The target is methylated-DNA--protein-cysteine methyltransferase from Gammaproteobacteria.

Target sequence: MSNSSQHKEAIYLALMTIPAGKVVTYGELARLAGLPGAARLAGTLMAGLSENTALPWHRVINAQGRISLPENSPARNMQQTRLEAEGVIFERGKINLRIYSYNAEPTRSNTHKK

Starting nanobody, numbered sequentially rather than by an antibody scheme: DVQLVESGGGLVQPGGSLRLSCAASGFIGSIDLMGWFRQAPGKEREFIGSIFTSSGSTFYAVSEKGRFTISRDNSKNTLYLQMNSLRPEDTAVYYCAAADLSSPRGGYQYWGQGTLVTVSS

The two are predicted to dock like this:
């Protein structure tokens, strides 16, 4: 298994742990996956997901507490709608990270187990 | 459709160990990820750990602090949770869950009915 495949799986596993009504930043997701400093990879992986994915990509936002997608784009509106349905409140386009951030520490991942 | 059935719950003393099983059946070929969750009375459901079915890669919540181990028997389509050093705070209904990552339904689509673990002296 290549390092890039292991990193992708680690990020997907971590992403699946984020419960409805909570969010993480891209950097927090990477850190949760055991890959501190890999925020760009997390962002690339989120951008590459299809709309049919079960992965809760909508729970990942930027460090400013905002959705990174362009204002008024269909994908931005879908992300905001999904978060609002989960009870997340936007104030002037921003999410209060003190309230909604998923506060989890990074854990060990075993990507070599068969 | 996919069905998940947990077993192995029961009463155990603090410091004890317990092994939970989750038998998966039905249309299981599309399942990419399986996991364990728990819910104590009056609390929100809490993630414990998960496994990627194709690679066996595992991921654990920090709150279990290395006391729990997830494994899977691919030939029997059975997920296990080995719980050691149990504490009263581990008292909860334990749920097995499964996800098809290509499903538009999101998250974990399939859930068992749960098995009760009670940790009490």
């Amino acid at each position: 298994m290549s390092n890039s495949s292991q990193h992708k799986e680690a990020i997907y596993l971590a992403l699946m742990t984020i419960p409805a009504g909570k969010v993480v930043t891209y950097g927090e997701l990477a850190r949760l996956a055991g890959l501190p400093g890999a925020a760009r990879l997390a962002g690339t992986l989120m951008a590459g997901l299809s709309e049919n994915t079960a992965l809760p990509w909508h729970r990942v936002i930027n460090a400013q507490g905002r959705i990174s997608l362009p204002e008024n784009s269909p994908a931005r509106n879908m992300q905001q709608t999904r978060l609002e349905a989960e009870g997340v409140i936007f104030e002037r386009g921003k999410i209060n990270l003190r309230i909604y951030s998923y506060n989890a520490e990074p854990t060990r991942s075993n990507t070599h187990k068969k | 459709d996919v069905q998940l059935v947990e077993s192995g719950g029961g009463l155990v003393q603090p410091g004890g160990s317990l092994r939970l099983s989750c038998a998966a059946s039905g249309f299981i070929g599309s399942i990419d990820l399986m996991g364990w969750f728990r819910q104590a009375p009056g609390k929100e459901r809490e993630f414990i750990g998960s496994i990627f079915t194709s690679s066996g890669s595992t991921f654990y919540a920090v709150s279990e602090k290395g006391r729990f181990t997830i494994s899977r028997d691919n030939s029997k389509n059975t997920l296990y949770l080995q719980m050691n050093s149990l504490r009263p705070e581990d008292t909860a209904v334990y749920y097995c869950a499964a996800a098809d990552l290509s499903s538009p339904r999101g998250g974990y689509q399939y859930w068992g009915q749960g098995t009760l673990v009670t940790v009490s002296s």

Every structure and every effect on binding described here is a computed prediction, plausible but never measured.

## Pro104 to Ser

Pro104, in the binder's CDR3 loop, only grazes the target's Asn52. What happens when it becomes Ser?

Predicted affinity stays about the same. Ser104 makes equally light contact with Asn52, which suggests that the rigid proline ring contributes little here. The starting sequence remains the working design.

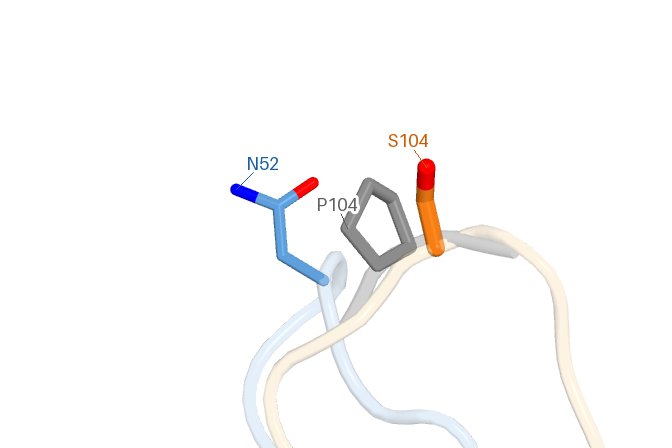
Pro104 to Ser beside the target's Asn52, with the old side chain in gray, the new one in orange and the target residue in blue. In every panel, a dashed line is a polar contact in that particular model; the text follows the consensus of the predictions, so the two can differ.

## Phe52 to Tyr and Tyr108 to Ala

Phe52 in CDR2 rests against the target's Glu9 and Leu13, while Tyr108 in CDR3 lies on the target's Met16. How does a mutant with Tyr52 and Ala108 fare?

The pair is predicted to weaken binding greatly and is set aside. The mutant cannot be placed reliably on the target. An added hydroxyl may crowd the helix, or losing a ring may leave Met16 uncovered, but the two effects cannot be separated.

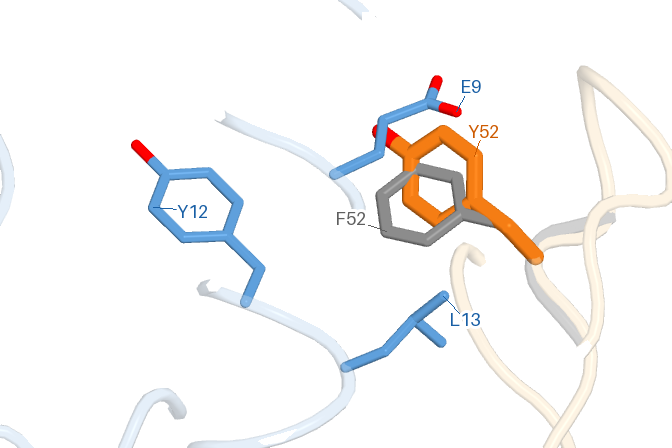
Phe52 to Tyr, laid onto the working design's pose, with the target's Glu9, Tyr12 and Leu13.

## Asp100 to Ser

Asp100 in CDR3 brushes the target's Ala54. Does changing it to the smaller, uncharged Ser matter?

Affinity is expected to hold steady, and the working design keeps Asp100. Ser100 still just reaches Ala54, so the negative charge probably does little at the interface.

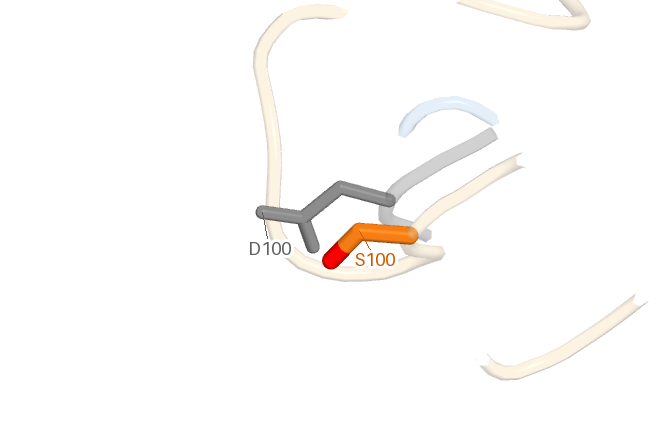
Asp100 to Ser, with no target residue near enough to draw.

## Gly106 to Pro

Gly106 in CDR3 has no side chain and makes only faint contact with the target's Ala54. What does Pro do in its place?

Predicted affinity rises sharply, and this mutant becomes the working design. Pro106 nestles against Pro56 and His58 in a target loop. Its ring likely supplies nonpolar contact that glycine cannot, and it may also steady CDR3.

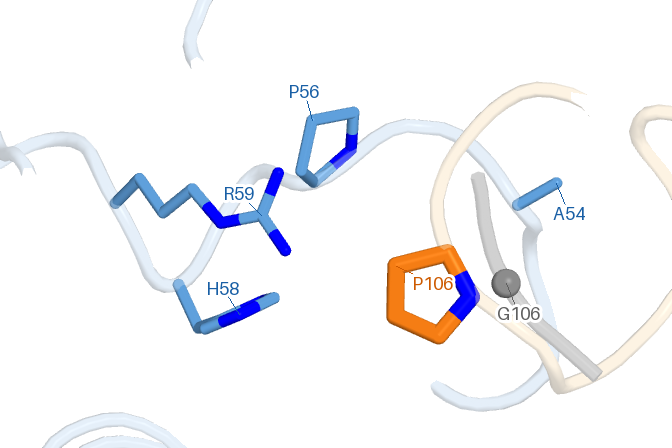
Gly106 to Pro with the target's Ala54, Pro56, His58 and Arg59.

## Asp100 to Tyr

The binder's Asp100 still sits at the fringe of the target's Ala54. Would a large aromatic Tyr make a difference?

Predicted binding is essentially unchanged, so Asp100 stays. Tyr100 hardly engages Ala54, although the binder's Ser103 gains a backbone hydrogen bond with the target's Thr53. With both small and large replacements tolerated, side chain 100 seems to lie outside the main interface.

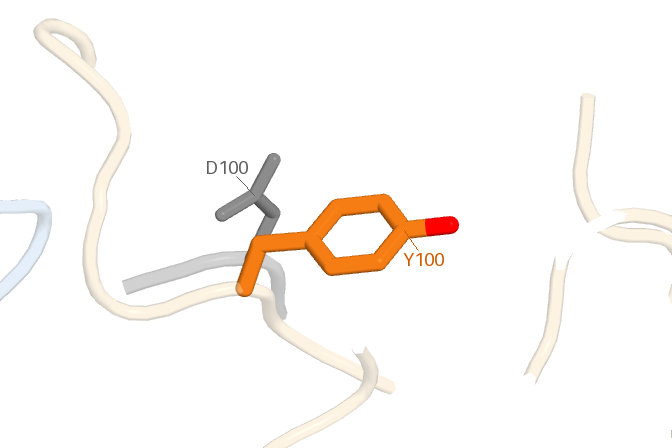
Asp100 to Tyr, with no target residue close enough to show.

## Gln109 to Val

Gln109 in CDR3 also skims the target's Ala54. What follows from changing it to the shorter, branched Val?

This change is expected to reduce affinity and is not kept. Val109 has no stable contact with the target. So small a loss hardly explains the result, and the branched side chain may instead disturb the base of the loop.

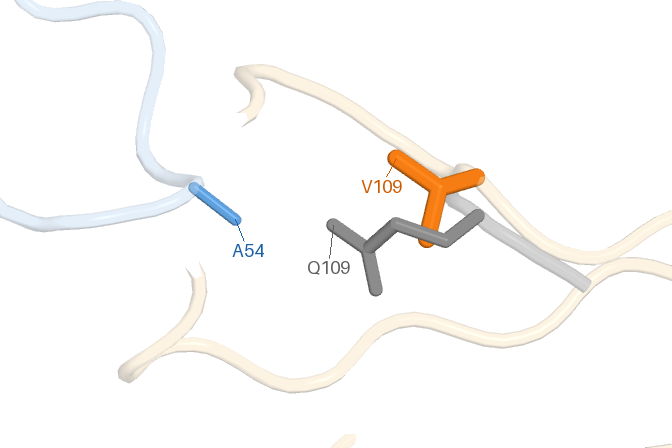
Gln109 to Val near the target's Ala54.

## Tyr108 to Met and Gln109 to Phe

The binder's Tyr108 covers the target's Met16, and its neighbor Gln109 lightly meets the target's Ala54. What if they become Met and Phe, respectively?

Predicted affinity falls steeply, and neither change is adopted. No dependable binding arrangement emerges. Both mutants that remove Tyr108 fare badly, hinting that its ring matters, but each carries a second change that could be responsible.

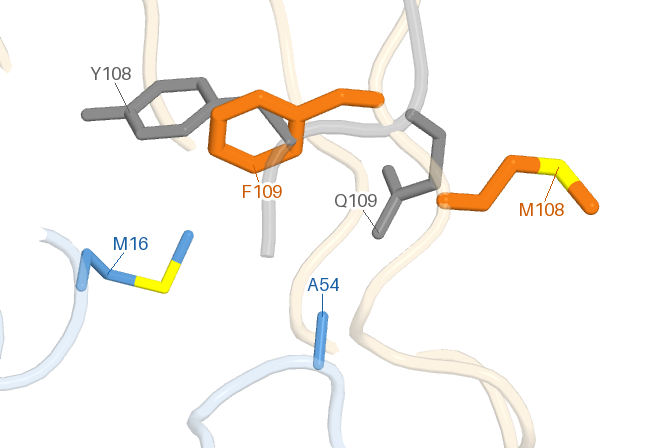
Tyr108 to Met and Gln109 to Phe, overlaid on the working design's pose, with the target's Met16 and Ala54.

## Leu101 to Ile and Pro104 to Ala

Leu101 in CDR3 presses against the target's Met16 and Leu55, while its backbone hydrogen-bonds to Thr53 and Ala54. The binder's Pro104 grazes the target's Asn52 and Thr53. How do Ile101 and Ala104 compare?

Together they are predicted to weaken binding, so the working design stands. The binder shifts, and Ile101 keeps the hydrogen bonds and the Leu55 contact but loses Met16. Ala104 retains the same faint contacts. Isoleucine's earlier branch may reach Met16 poorly, though this mutant does not isolate that change.

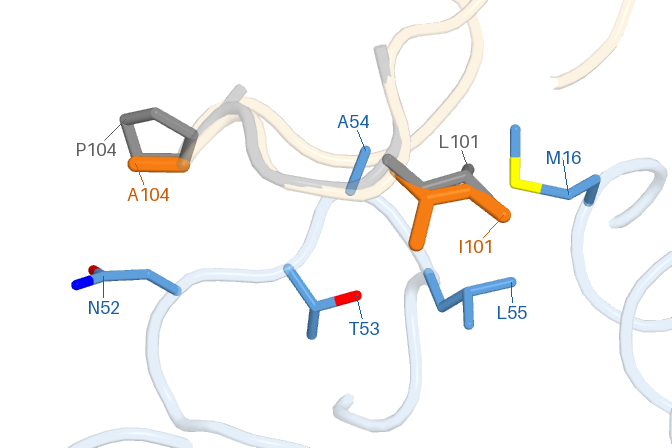
Leu101 to Ile and Pro104 to Ala with the target's Met16 and Asn52 through Leu55.

## Ser55 to Asn

Ser55 in CDR2 forms a hydrogen bond with the target's Glu9. What is the effect of Asn, another hydrogen-bond donor?

A large drop in affinity is predicted, and Ser55 is retained. Asn55 still bonds to Glu9, but the binder moves and its Phe52 loses the packing it has against the target's Tyr12 in the working design. The longer side chain may preserve its own bond at the expense of the surrounding fit.

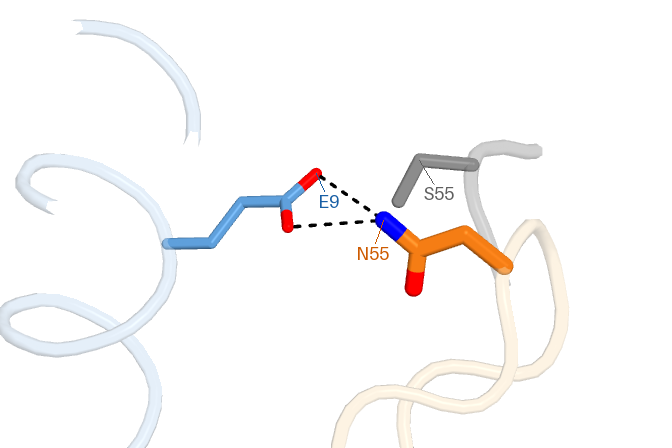
Ser55 to Asn beside the target's Glu9.

## Phe59 to Thr and Leu101 to Tyr

Phe59 in CDR2 lies against the target's Leu13 and Ala14. The binder's Leu101 bridges the target's Met16 and Leu55 and bonds through its backbone to Thr53 and Ala54. What comes of pairing Thr59 with Tyr101?

The combination is expected to reduce affinity severely and is dropped. Where this mutant would sit is uncertain. Threonine may cover too little of the helix, tyrosine may be too bulky between helix and loop, or both may be true.

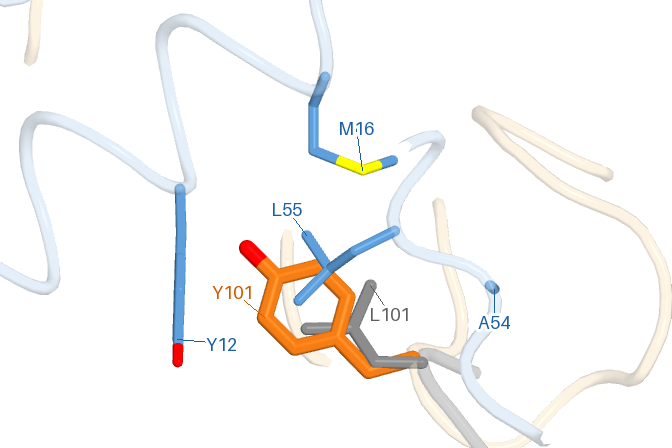
Leu101 to Tyr with the target's Tyr12, Met16, Ala54 and Leu55.

## Gly107 to Leu

Gly107 in CDR3 shares a backbone-to-backbone hydrogen bond with the target's Ala54. What happens when Leu adds a nonpolar side chain here?

Predicted affinity plunges, so Gly107 stays. The mutant has no trustworthy placement on the target. The two backbones probably approach too closely to admit leucine, or the turn may need a shape that glycine adopts most easily.

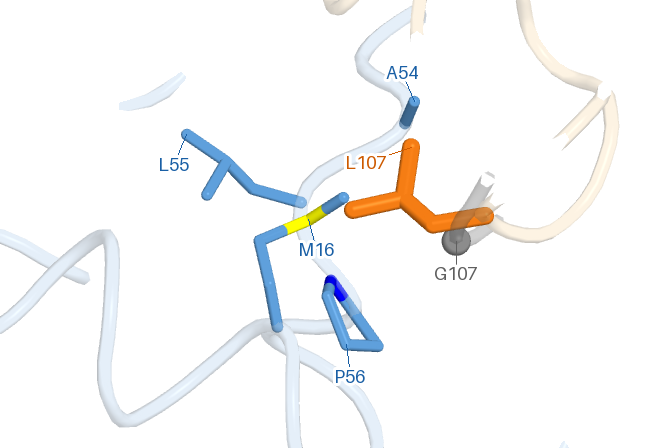
Gly107 to Leu, superimposed on the working design's pose, with the target's Met16, Ala54, Leu55 and Pro56.

## Ser102 to Arg

Ser102 in CDR3 makes glancing contact with the target's Asn52. Does a long, positively charged Arg alter the picture?

Predicted affinity hardly moves, and the change is not carried forward. Arg102 only brushes the target's Asn52 and Thr53, so its extra length presumably extends into solvent.

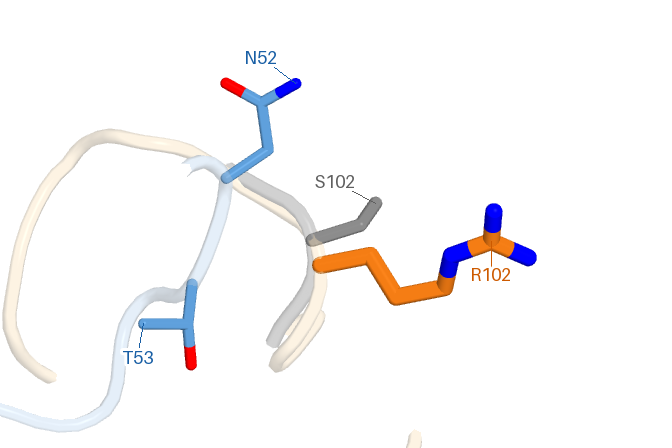
Ser102 to Arg near the target's Asn52 and Thr53.

## Ser103 to Leu and Pro106 to Ile

The backbone of the binder's Ser103 bonds with that of the target's Ala54, and Pro106 sits against the target's Pro56 and His58. How does CDR3 fare with Leu103 and Ile106?

This mutant is predicted to strengthen binding, and both changes enter the working design. Leu103 preserves the backbone bond, while Ile106 packs against Ala54 as well as Pro56 and His58. Broader nonpolar coverage is a plausible reason, though neither change can be credited alone. Position 106 evidently does not require a proline ring.

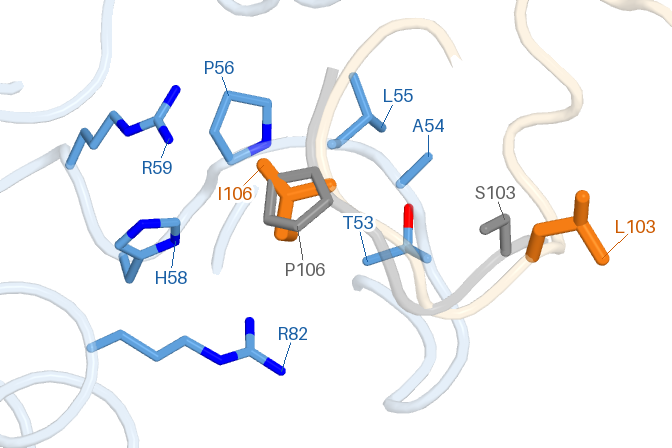
Ser103 to Leu and Pro106 to Ile with target residues including Ala54, Pro56 and His58.

## Ile51 to Trp

Ile51 in CDR2 just reaches the target's Leu13. What does the much larger Trp do there?

Predicted affinity falls, and the working design keeps Ile51. Trp51 finds no lasting target contact, and the binder's Leu33 loses its packing against Leu13. The bulky ring may disturb the nanobody's own structure and so displace a neighbor.

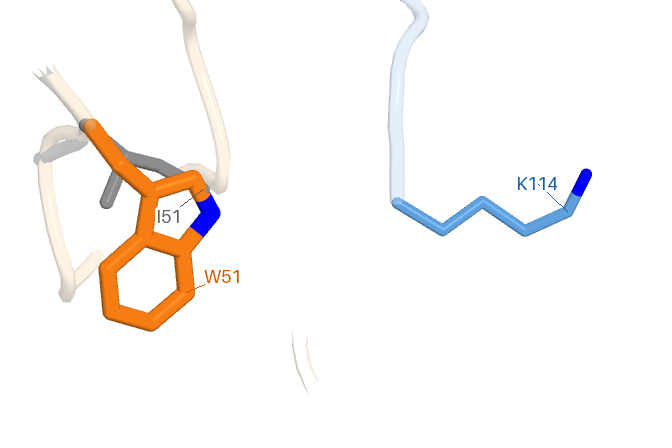
Ile51 to Trp with the target's Lys114.

## Leu33 to Ile

Leu33 in CDR1 leans on the target's Leu13 and Met16. What results from changing it to its isomer, Ile?

The change is expected to enhance affinity and joins the working design. Ile33 packs against Leu13 but no longer against Met16, so the contacts alone do not explain the gain. Its shape may simply sit more comfortably among its neighbors.

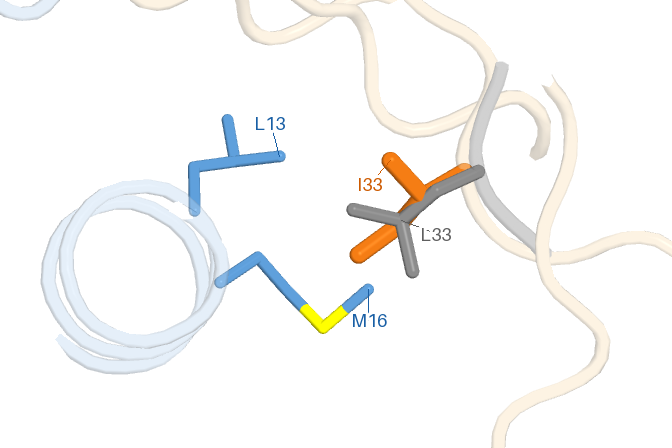
Leu33 to Ile beside the target's Leu13 and Met16.

## Ser50 to Tyr

Ser50 in CDR2 has only marginal contact with the target's Leu13. How does an aromatic Tyr fare beside that nonpolar residue?

It is predicted to weaken binding drastically, and Ser50 remains. No convincing complex is obtained. The likely reason is that serine occupies a tight space facing the helix, with no room for a ring.

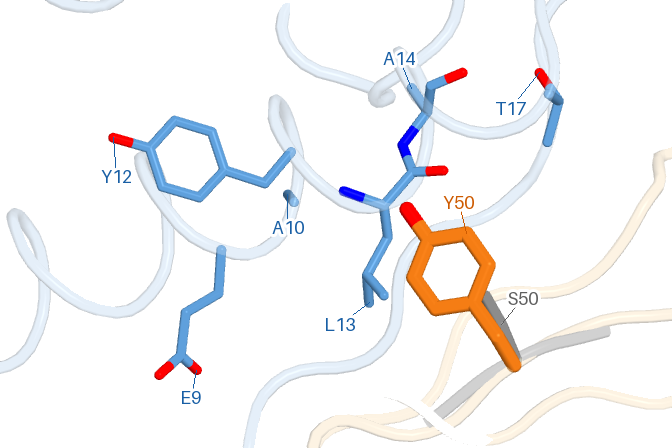
Ser50 to Tyr, laid onto the working design's pose, with the target's Glu9, Ala10, Tyr12, Leu13, Ala14 and Thr17.

## What the predictions favor

The best design overall carries Leu33 to Ile, Ser103 to Leu and Gly106 to Ile, and its predicted affinity is far above that of the start.

Final sequence: DVQLVESGGGLVQPGGSLRLSCAASGFIGSIDIMGWFRQAPGKEREFIGSIFTSSGSTFYAVSEKGRFTISRDNSKNTLYLQMNSLRPEDTAVYYCAAADLSLPRIGYQYWGQGTLVTVSS

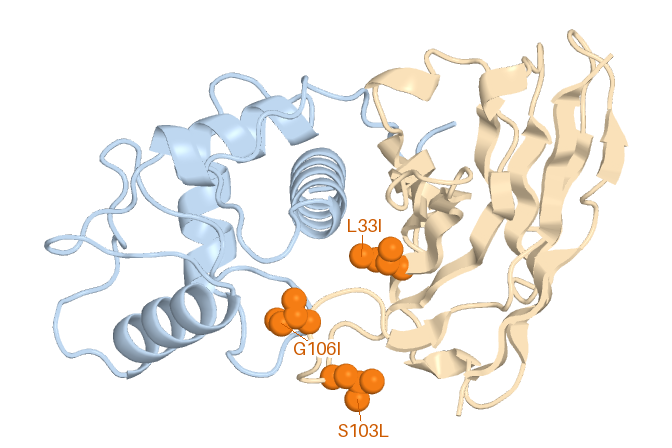
The whole final complex, with the target in pale blue, the binder in pale orange and the side chains that differ from the start as orange spheres.

Along the target helix from Glu9 to Thr17, the predictions favor nonpolar and aromatic side chains. The binder's Ile33, Phe52 and Phe59 gather around the target's Leu13, its Phe47 meets Thr17, and its Tyr108 covers Met16. The small hydroxyl side chains of Ser55 and Ser57 bond to the target's Glu9. In the confidently modelled final complex, the binder's Thr58, Phe59, Tyr60 and Val62 also engage the target's tail between Glu105 and Asn110.

At the target loop from Asn52 to His58, the predictions favor backbone hydrogen bonds from binder positions 101, 103 and 107 to the target's Ala54, supported by nonpolar packing. Leucine suits binder position 101, and glycine suits 107. Position 106 does well with a nonpolar side chain, Pro or Ile, against the target's Pro56 and His58. Binder positions 100, 102 and 104 tolerate the single changes tried.

The predictions argue against added bulk at binder positions 50, 51 and 107, against Asn at 55 and against Val at 109. They also suggest caution in replacing Phe52, Phe59, Leu101 or Tyr108, although that evidence comes only from paired changes.